Scientist: The target is small ribosomal subunit protein bS18, from the Terrabacteria group: MSEQNSRPQNSERPQRSRRPQGGPRRRRKVDYIAANHIEFIDYKNTELLERFISERGKILPRRVTGTSAKNQRKVTTAIKRARIMALLPFVTED

The starting antibody Fv, numbered sequentially along each chain, is: VH: QVQLVQSGAEVKKPGSSVKVSCKASGGNFLTQRNHWVRQAPGQGLEWIGRIIALIDLINYNQKFKGRATITADKSTSTAYMELSSLRSEDTAVYYCARTDVRIIRYLAYWGQGTLVTVSS VL: QIQLTQSPSSLSASVGDRVTITCSASSSVGSMWWYQQKPGKAPKAWIYYTSRLQSGVPSRFSGSGSGTDYTLTISSLQPEDFATYYCQQRGISKFTFGGGTKVEIK

Backbone model:
Amino acid sequence: MSEQNSRPQNSERPQRSRRPQGGPRRRRKVDYIAANHIEFIDYKNTELLERFISERGKILPRRVTGTSAKNQRKVTTAIKRARIMALLPFVTED
Amino acid sequence: QVQLVQSGAEVKKPGSSVKVSCKASGGNFLTQRNHWVRQAPGQGLEWIGRIIALIDLINYNQKFKGRATITADKSTSTAYMELSSLRSEDTAVYYCARTDVRIIRYLAYWGQGTLVTVSS
Amino acid sequence: QIQLTQSPSSLSASVGDRVTITCSASSSVGSMWWYQQKPGKAPKAWIYYTSRLQSGVPSRFSGSGSGTDYTLTISSLQPEDFATYYCQQRGISKFTFGGGTKVEIK
């Protein structure tokens, strides 16, 4: 693995090309809401909101979905409202 | 306690349409997902689509988009699936199924099925 | 789009046998859902979240798995267990079923 990091780098490091191929995660993380020009995140749009919850109903973090901090807050509020209206589940435990 | 009762068997000619109903009792018809699944004789299960009646949000399997129409009547707690331009390969048992609000990805409740036979 | 491959497609077994049915997803998934269907009847919800038994399902049934590979196991087959078992993966807007595994009397 690629682990090599323990060492602090020296003062100037060479320009490195950005590696495009494959990192540990192969998906590109694009803010779906921004990419699709969604201006109002409606709590009734459960098809949209379901993209941001796990199979057990947990709200997925930004690092998994690529969502901006602003849009994450809007999505979270909408999901919480949808739960109160019984349109989406609360987190299901074992 | 949740019960889903479907309309009776139908025999149809190719090119016609069929509309199957599914009356629900118990549970929360408006917010739970009402699904349609079919099964041709000797074959497996095939998902057609679903509706959330409160908000009229409908999703279709792409295979059926353009031929299937899923609707709901909130006042009677009845979901409908209409399939147009019928062909012999549409002969199947058509099931309605419903999720529980706590587990929206699982078809917890099923109707008894409606046999639709398409023959010339 | 997730594809589900069940194996075997059918099997013959005797009462008392241990039976294992597998379901493989085309890419990694978080859980698997299972249904039992007897001839002429609607499917019944059987196992949810990979390993949780639906109410009324006998304890001889179990489910396990992660990632792409999931199993349903019957520890000691009984006459009422002869049926077809389907795995299902859910998506947010798409449901996909496996092709089914028919368990028959030998």

Colleague: All structures and outcomes here are computational predictions, not measurements.

Scientist: The first candidate pairs the light-chain mutations L:G30N and L:S93P. The glycine grazes target E55, and the serine rests against target E47. What happens?

Colleague: Predicted affinity rises, and this becomes the reference. Both new residues keep those contacts, while heavy-chain H:R105 gains hydrogen bonds to the target backbone at E50 and I53. Proline may stiffen CDR-L3, but neither mutation can be credited alone.

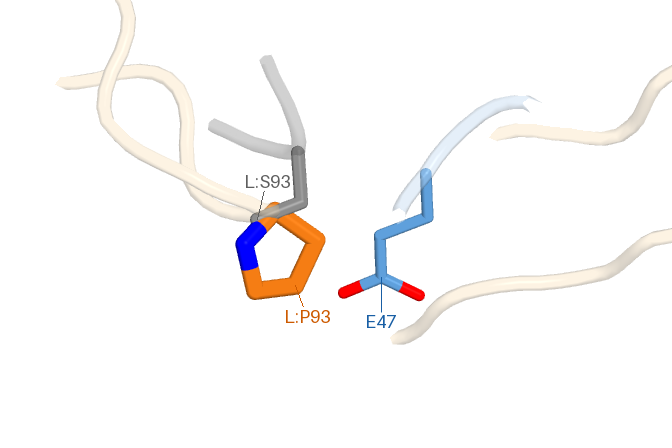
L:S93P beside target E47, with the old side chain gray, the new one orange and the target blue. Each close-up shows one of several predicted models, with close polar atoms joined by dashes; some don't hold up in repeat predictions, and the text doesn't count them.

Scientist: What if L:P93H replaces that proline against E47?

Colleague: That is predicted to be harmful, so proline stays. Histidine adds a hydrogen bond to E47, but L:I92 loses its packing on target E50, and L:R52 its hydrogen bond to the backbone of target D94. Loop shape may matter more than the added bond.

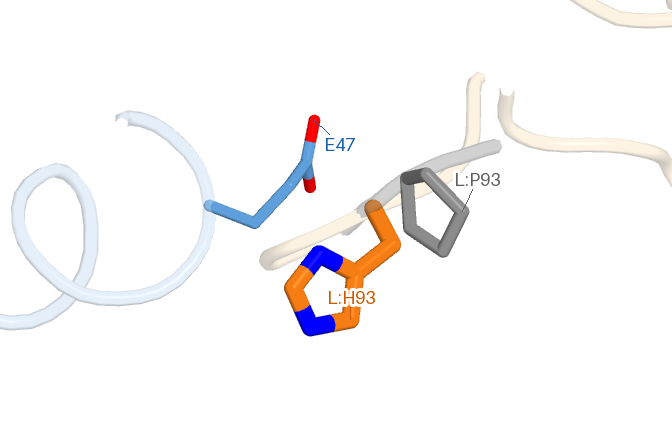
L:P93H beside target E47.

Scientist: And L:S28T, where the serine has no lasting target contact?

Colleague: Predicted affinity holds steady, and the reference stands. Threonine makes no stable contact either, which probably leaves its extra methyl little to do.

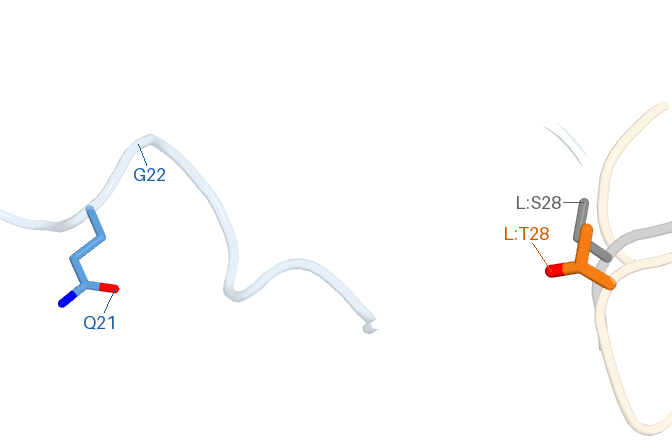
L:S28T with target Q21 and G22.

Scientist: Now H:R33Y with H:R105Y. H:R33 forms a salt bridge with target E50 and hydrogen-bonds to the L87 backbone. H:R105 bonds to the E50 and I53 backbones and lies against E55.

Colleague: Predicted affinity falls sharply, so both arginines stay. No reliable bound arrangement emerges, leaving no new contacts to describe. Removing positive charge near acidic E50 and E55 is a plausible cause, though the pair cannot show each mutation's share.

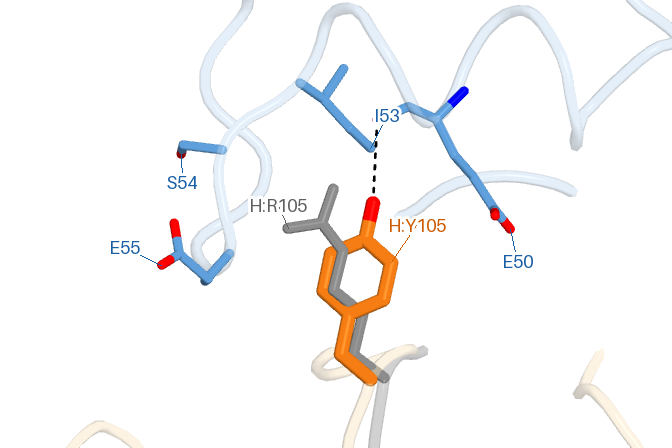
H:R105Y with target E50, I53, S54 and E55.

Scientist: In CDR-L2, L:Y49 hydrogen-bonds to the backbone of target E55 and leans on E55 and R56. How does L:Y49N fare?

Colleague: It is predicted to be harmless, but isn't adopted. Asparagine only brushes E55, and H:R50 loses its salt bridge to E50. New hydrogen bonds from H:Q32 and H:R105, to the target backbone at A86 and S54 respectively, may compensate.

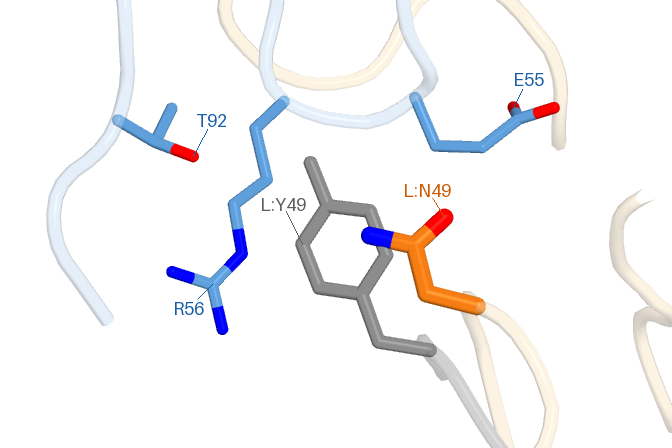
L:Y49N with target E55, R56 and T92.

Scientist: What about L:R90Y, at a CDR-L3 arginine that forms a salt bridge with target E50?

Colleague: The mutation is predicted to be helpful and joins the reference. Tyrosine hydrogen-bonds to E50 and packs against it, although H:R105 loses its backbone bonds to E50 and I53. With H:R33 already supplying charge to E50, a neutral donor with a broad ring may fit better than another arginine.

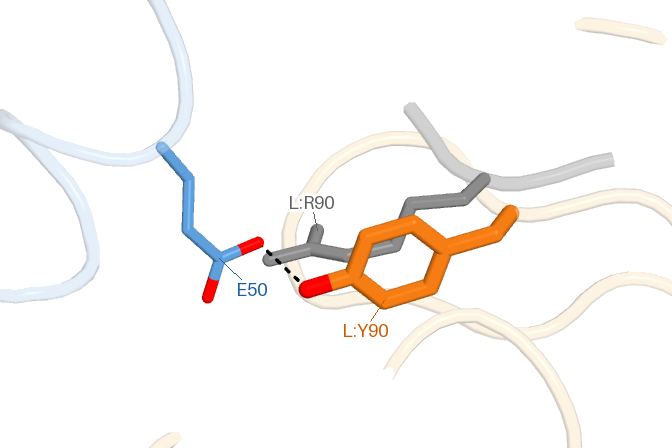
L:R90Y beside target E50.

Scientist: H:I52, in CDR-H2, has only faint contact with target T46 and L87. What does H:I52L do?

Colleague: Predicted affinity falls steeply, and isoleucine is retained. Leucine settles against L87, while H:T31 loses its own packing there and its hydrogen bond to the A86 backbone. Moving the side chain's branch point may disturb how the neighboring loop sits, though the contacts hardly explain so large a drop.

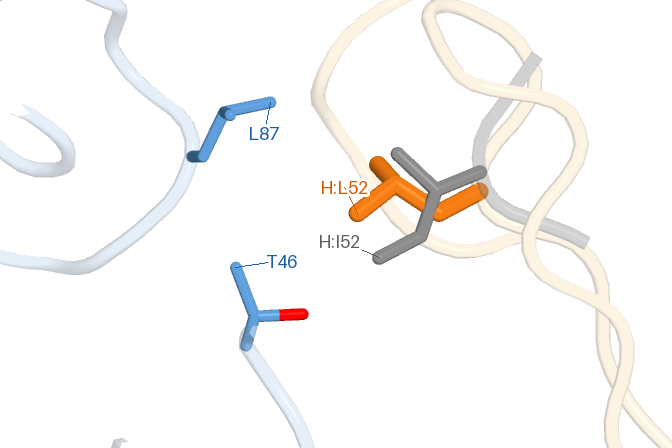
H:I52L with target T46 and L87.

Scientist: Take L:S31G with L:Y49V. The serine hydrogen-bonds to target E55, and the tyrosine contacts E55 and R56.

Colleague: Together they are predicted to be harmful, and neither is kept. Glycine makes no lasting contact and valine just skims R56, so the hydrogen bonds from both positions to E55 disappear. The tolerance of L:Y49N points toward the lost serine, but valine or the combination could be responsible.

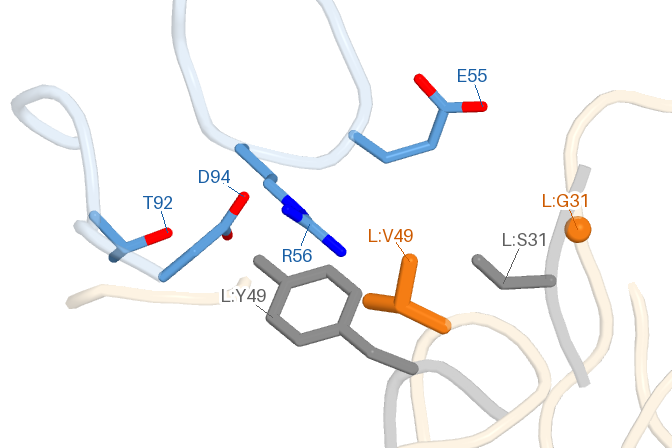
L:Y49V and L:S31G with target E55, R56, T92 and D94.

Scientist: Another candidate combines H:I55F and L:Y49K. The isoleucine sits against target K44 and L87, and the tyrosine against E55 and R56.

Colleague: Predicted affinity is about the same, so the reference remains. Phenylalanine covers the same residues as isoleucine, while lysine hydrogen-bonds to target T92. Preserved packing and an exchanged polar contact may explain the even result.

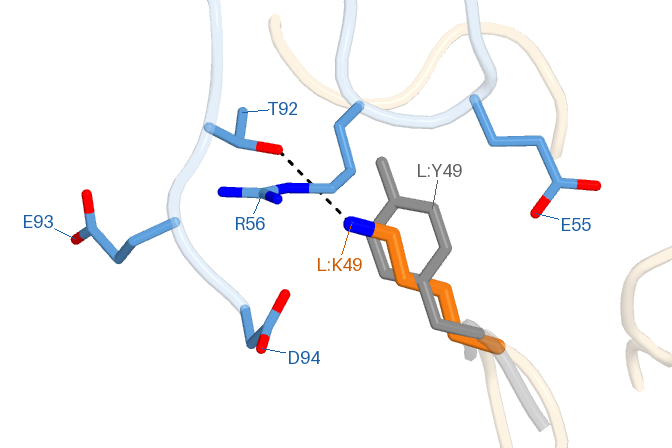
L:Y49K with target E55, R56, T92, E93 and D94.

Scientist: L:N30 only just reaches target E55. What comes of L:N30S?

Colleague: Little change in predicted affinity, and asparagine stays. Serine packs more closely against E55, but that contact apparently adds little.

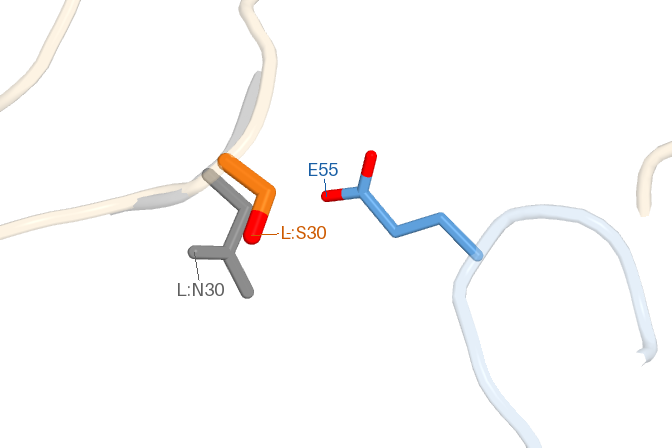
L:N30S beside target E55.

Scientist: In CDR-H3, H:R102 lightly touches target P89 and T92. How about H:R102L?

Colleague: It is predicted to be harmless, without being carried forward. Leucine rests on T92, and the result suggests that this position doesn't need a positive charge.

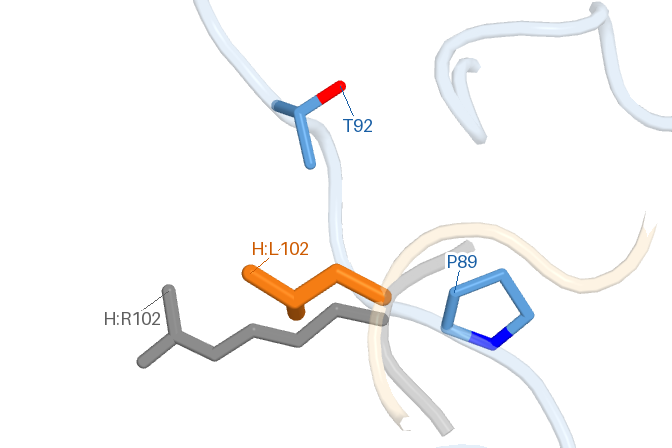
H:R102L with target P89 and T92.

Scientist: Then H:L57S, at a CDR-H2 leucine that grazes target K44, T46 and E47?

Colleague: Predicted affinity rises, making this the reference. Serine itself has no stable target contact, but H:R50 gains a salt bridge to E47, while H:T31 loses its bond to the A86 backbone. Trimming a poorly packed hydrophobic side chain may give the charged pair room to meet.

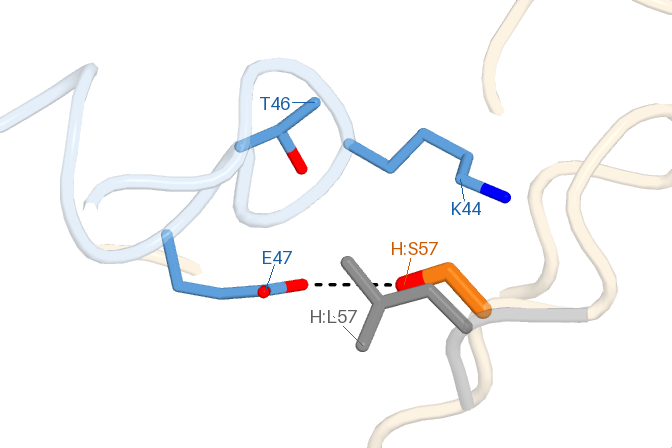
H:L57S with target K44, T46 and E47.

Scientist: What does H:R33Q do, given the arginine's links to target E50 and the L87 backbone?

Colleague: It is predicted to be very harmful, so arginine stays. The complex cannot be modelled with confidence. Glutamine can donate hydrogen bonds but is shorter and uncharged, so the site probably needs arginine's reach and charge. That also fits the candidate containing H:R33Y.

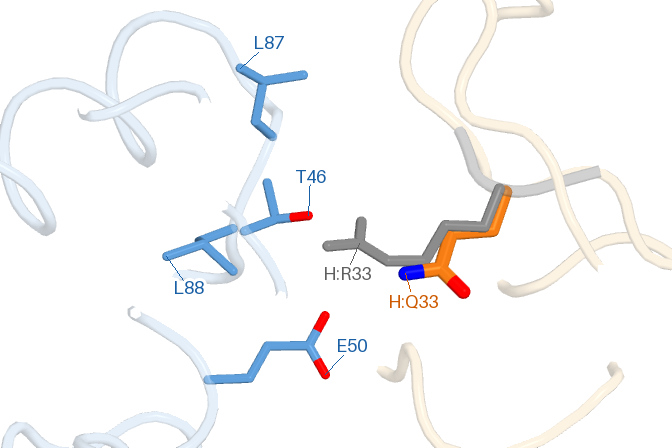
H:R33Q laid onto the reference pose, with target T46, E50, L87 and L88.

Scientist: Nearby, H:T31 nestles against target A86 and L87. What follows from H:T31M?

Colleague: A fall in predicted affinity, so threonine remains. Methionine keeps the A86 contact but loses L87. A compact, branched side chain may suit this patch better than a long, flexible one.

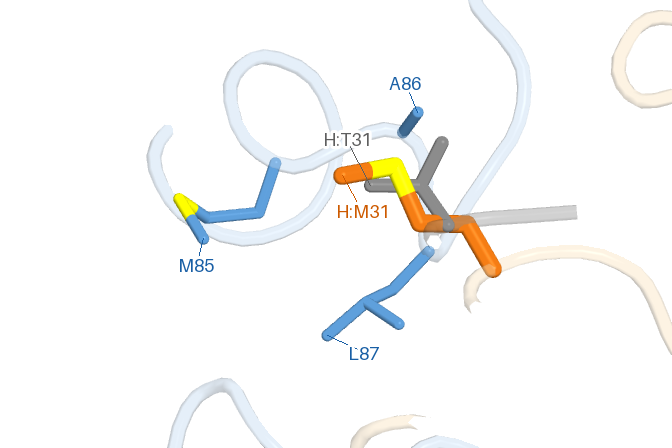
H:T31M with target M85, A86 and L87.

Scientist: And H:V101I, where valine brushes target P89?

Colleague: Predicted affinity hardly moves, and valine stays. Isoleucine reaches A86 as well as P89, but both contacts seem too slight to matter.

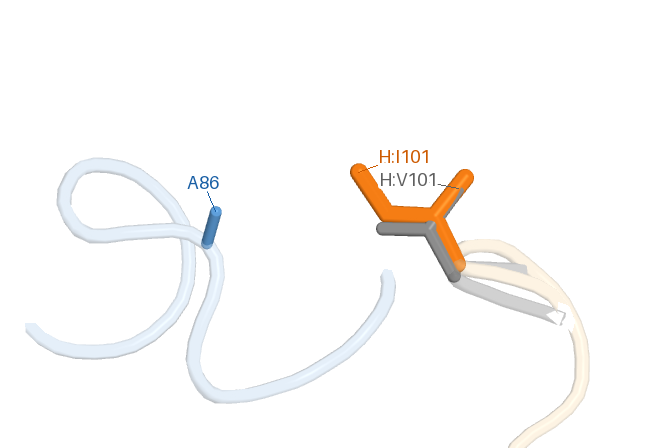
H:V101I beside target A86.

Scientist: Back at the asparagine skimming target E55, what about L:N30R?

Colleague: That is predicted to be neutral and isn't kept. Arginine also only skims E55, forming no salt bridge, so its charge probably goes unused.

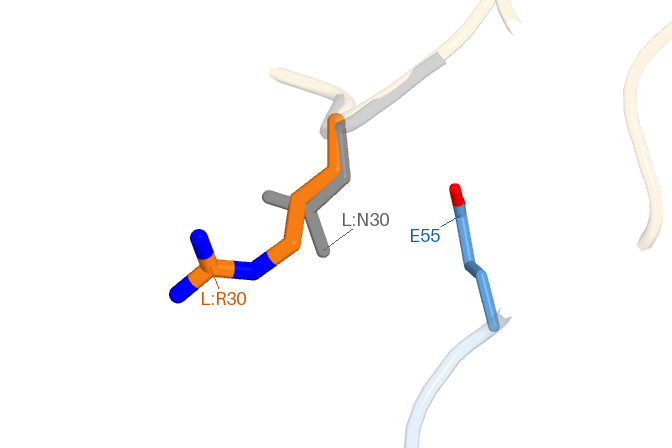
L:N30R beside target E55.

Scientist: How does L:N30K do at that same glancing contact?

Colleague: Predicted affinity is again level, leaving the reference as it is. Lysine scarcely meets E55. Elsewhere, H:I52 gains packing on target T46 and L:R52 loses its salt bridge to D94, changes that may offset each other.

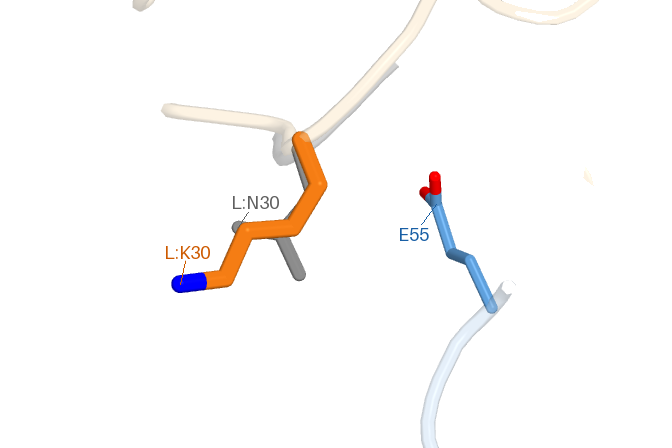
L:N30K beside target E55.

Scientist: H:I104 presses against target E50 and P89. What is the effect of H:I104L?

Colleague: It is predicted to be harmless, and isoleucine is retained. Leucine keeps both contacts, so either shape seems to fit. H:T31 regains its bond to the A86 backbone and H:I52 packs against T46, without evident benefit.

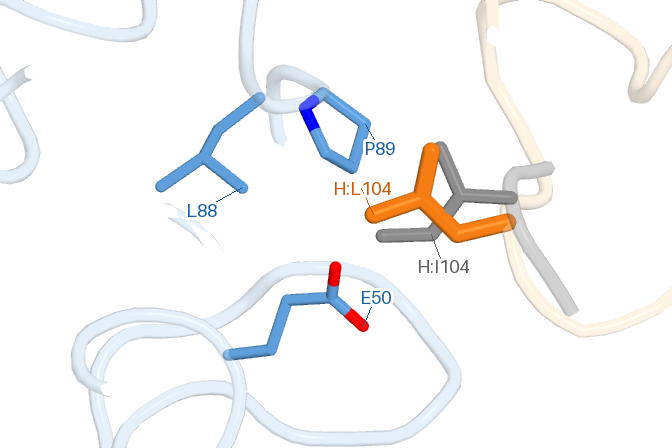
H:I104L with target E50, L88 and P89.

Scientist: Which design comes out best overall?

Colleague: The one carrying L:G30N, L:S93P, L:R90Y and H:L57S, whose predicted affinity is far above the start's: VH: QVQLVQSGAEVKKPGSSVKVSCKASGGNFLTQRNHWVRQAPGQGLEWIGRIIALIDSINYNQKFKGRATITADKSTSTAYMELSSLRSEDTAVYYCARTDVRIIRYLAYWGQGTLVTVSS VL: QIQLTQSPSSLSASVGDRVTITCSASSSVNSMWWYQQKPGKAPKAWIYYTSRLQSGVPSRFSGSGSGTDYTLTISSLQPEDFATYYCQQYGIPKFTFGGGTKVEIK

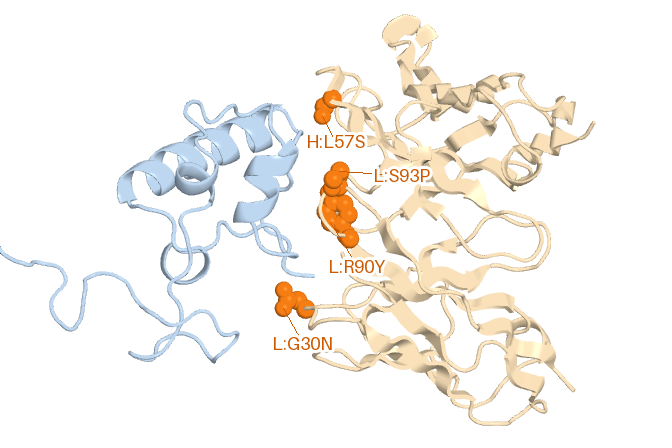
The whole final complex, with the target pale blue, the binder pale orange and side chains that differ from the start as orange spheres.

Scientist: So what does this target want from a binder?

Colleague: The predictions favor well-placed partners for its acidic E47, E50 and E55. Arginine at H:33 is the clearest requirement, joining E50 to the L87 backbone. Tyrosine is preferred at L:90 against E50, and serine at H:57 accompanies a salt bridge from H:R50 to E47. L:S31 supplies a hydrogen bond to E55, with H:R105 and L:Y49 alongside, and proline is favored over histidine at L:93.

Around target A86, L87 and P89, they favor fitted packing: threonine at H:31, isoleucine at H:52, and isoleucine or leucine at H:104. They argue against replacing H:R33, placing leucine at H:52 or methionine at H:31, and stripping the E55 hydrogen bonds from L:31 and L:49 together. L:28, L:30, H:101 and H:102 tolerate the mutations tried, and simply adding positive charge at L:30 brings no predicted gain.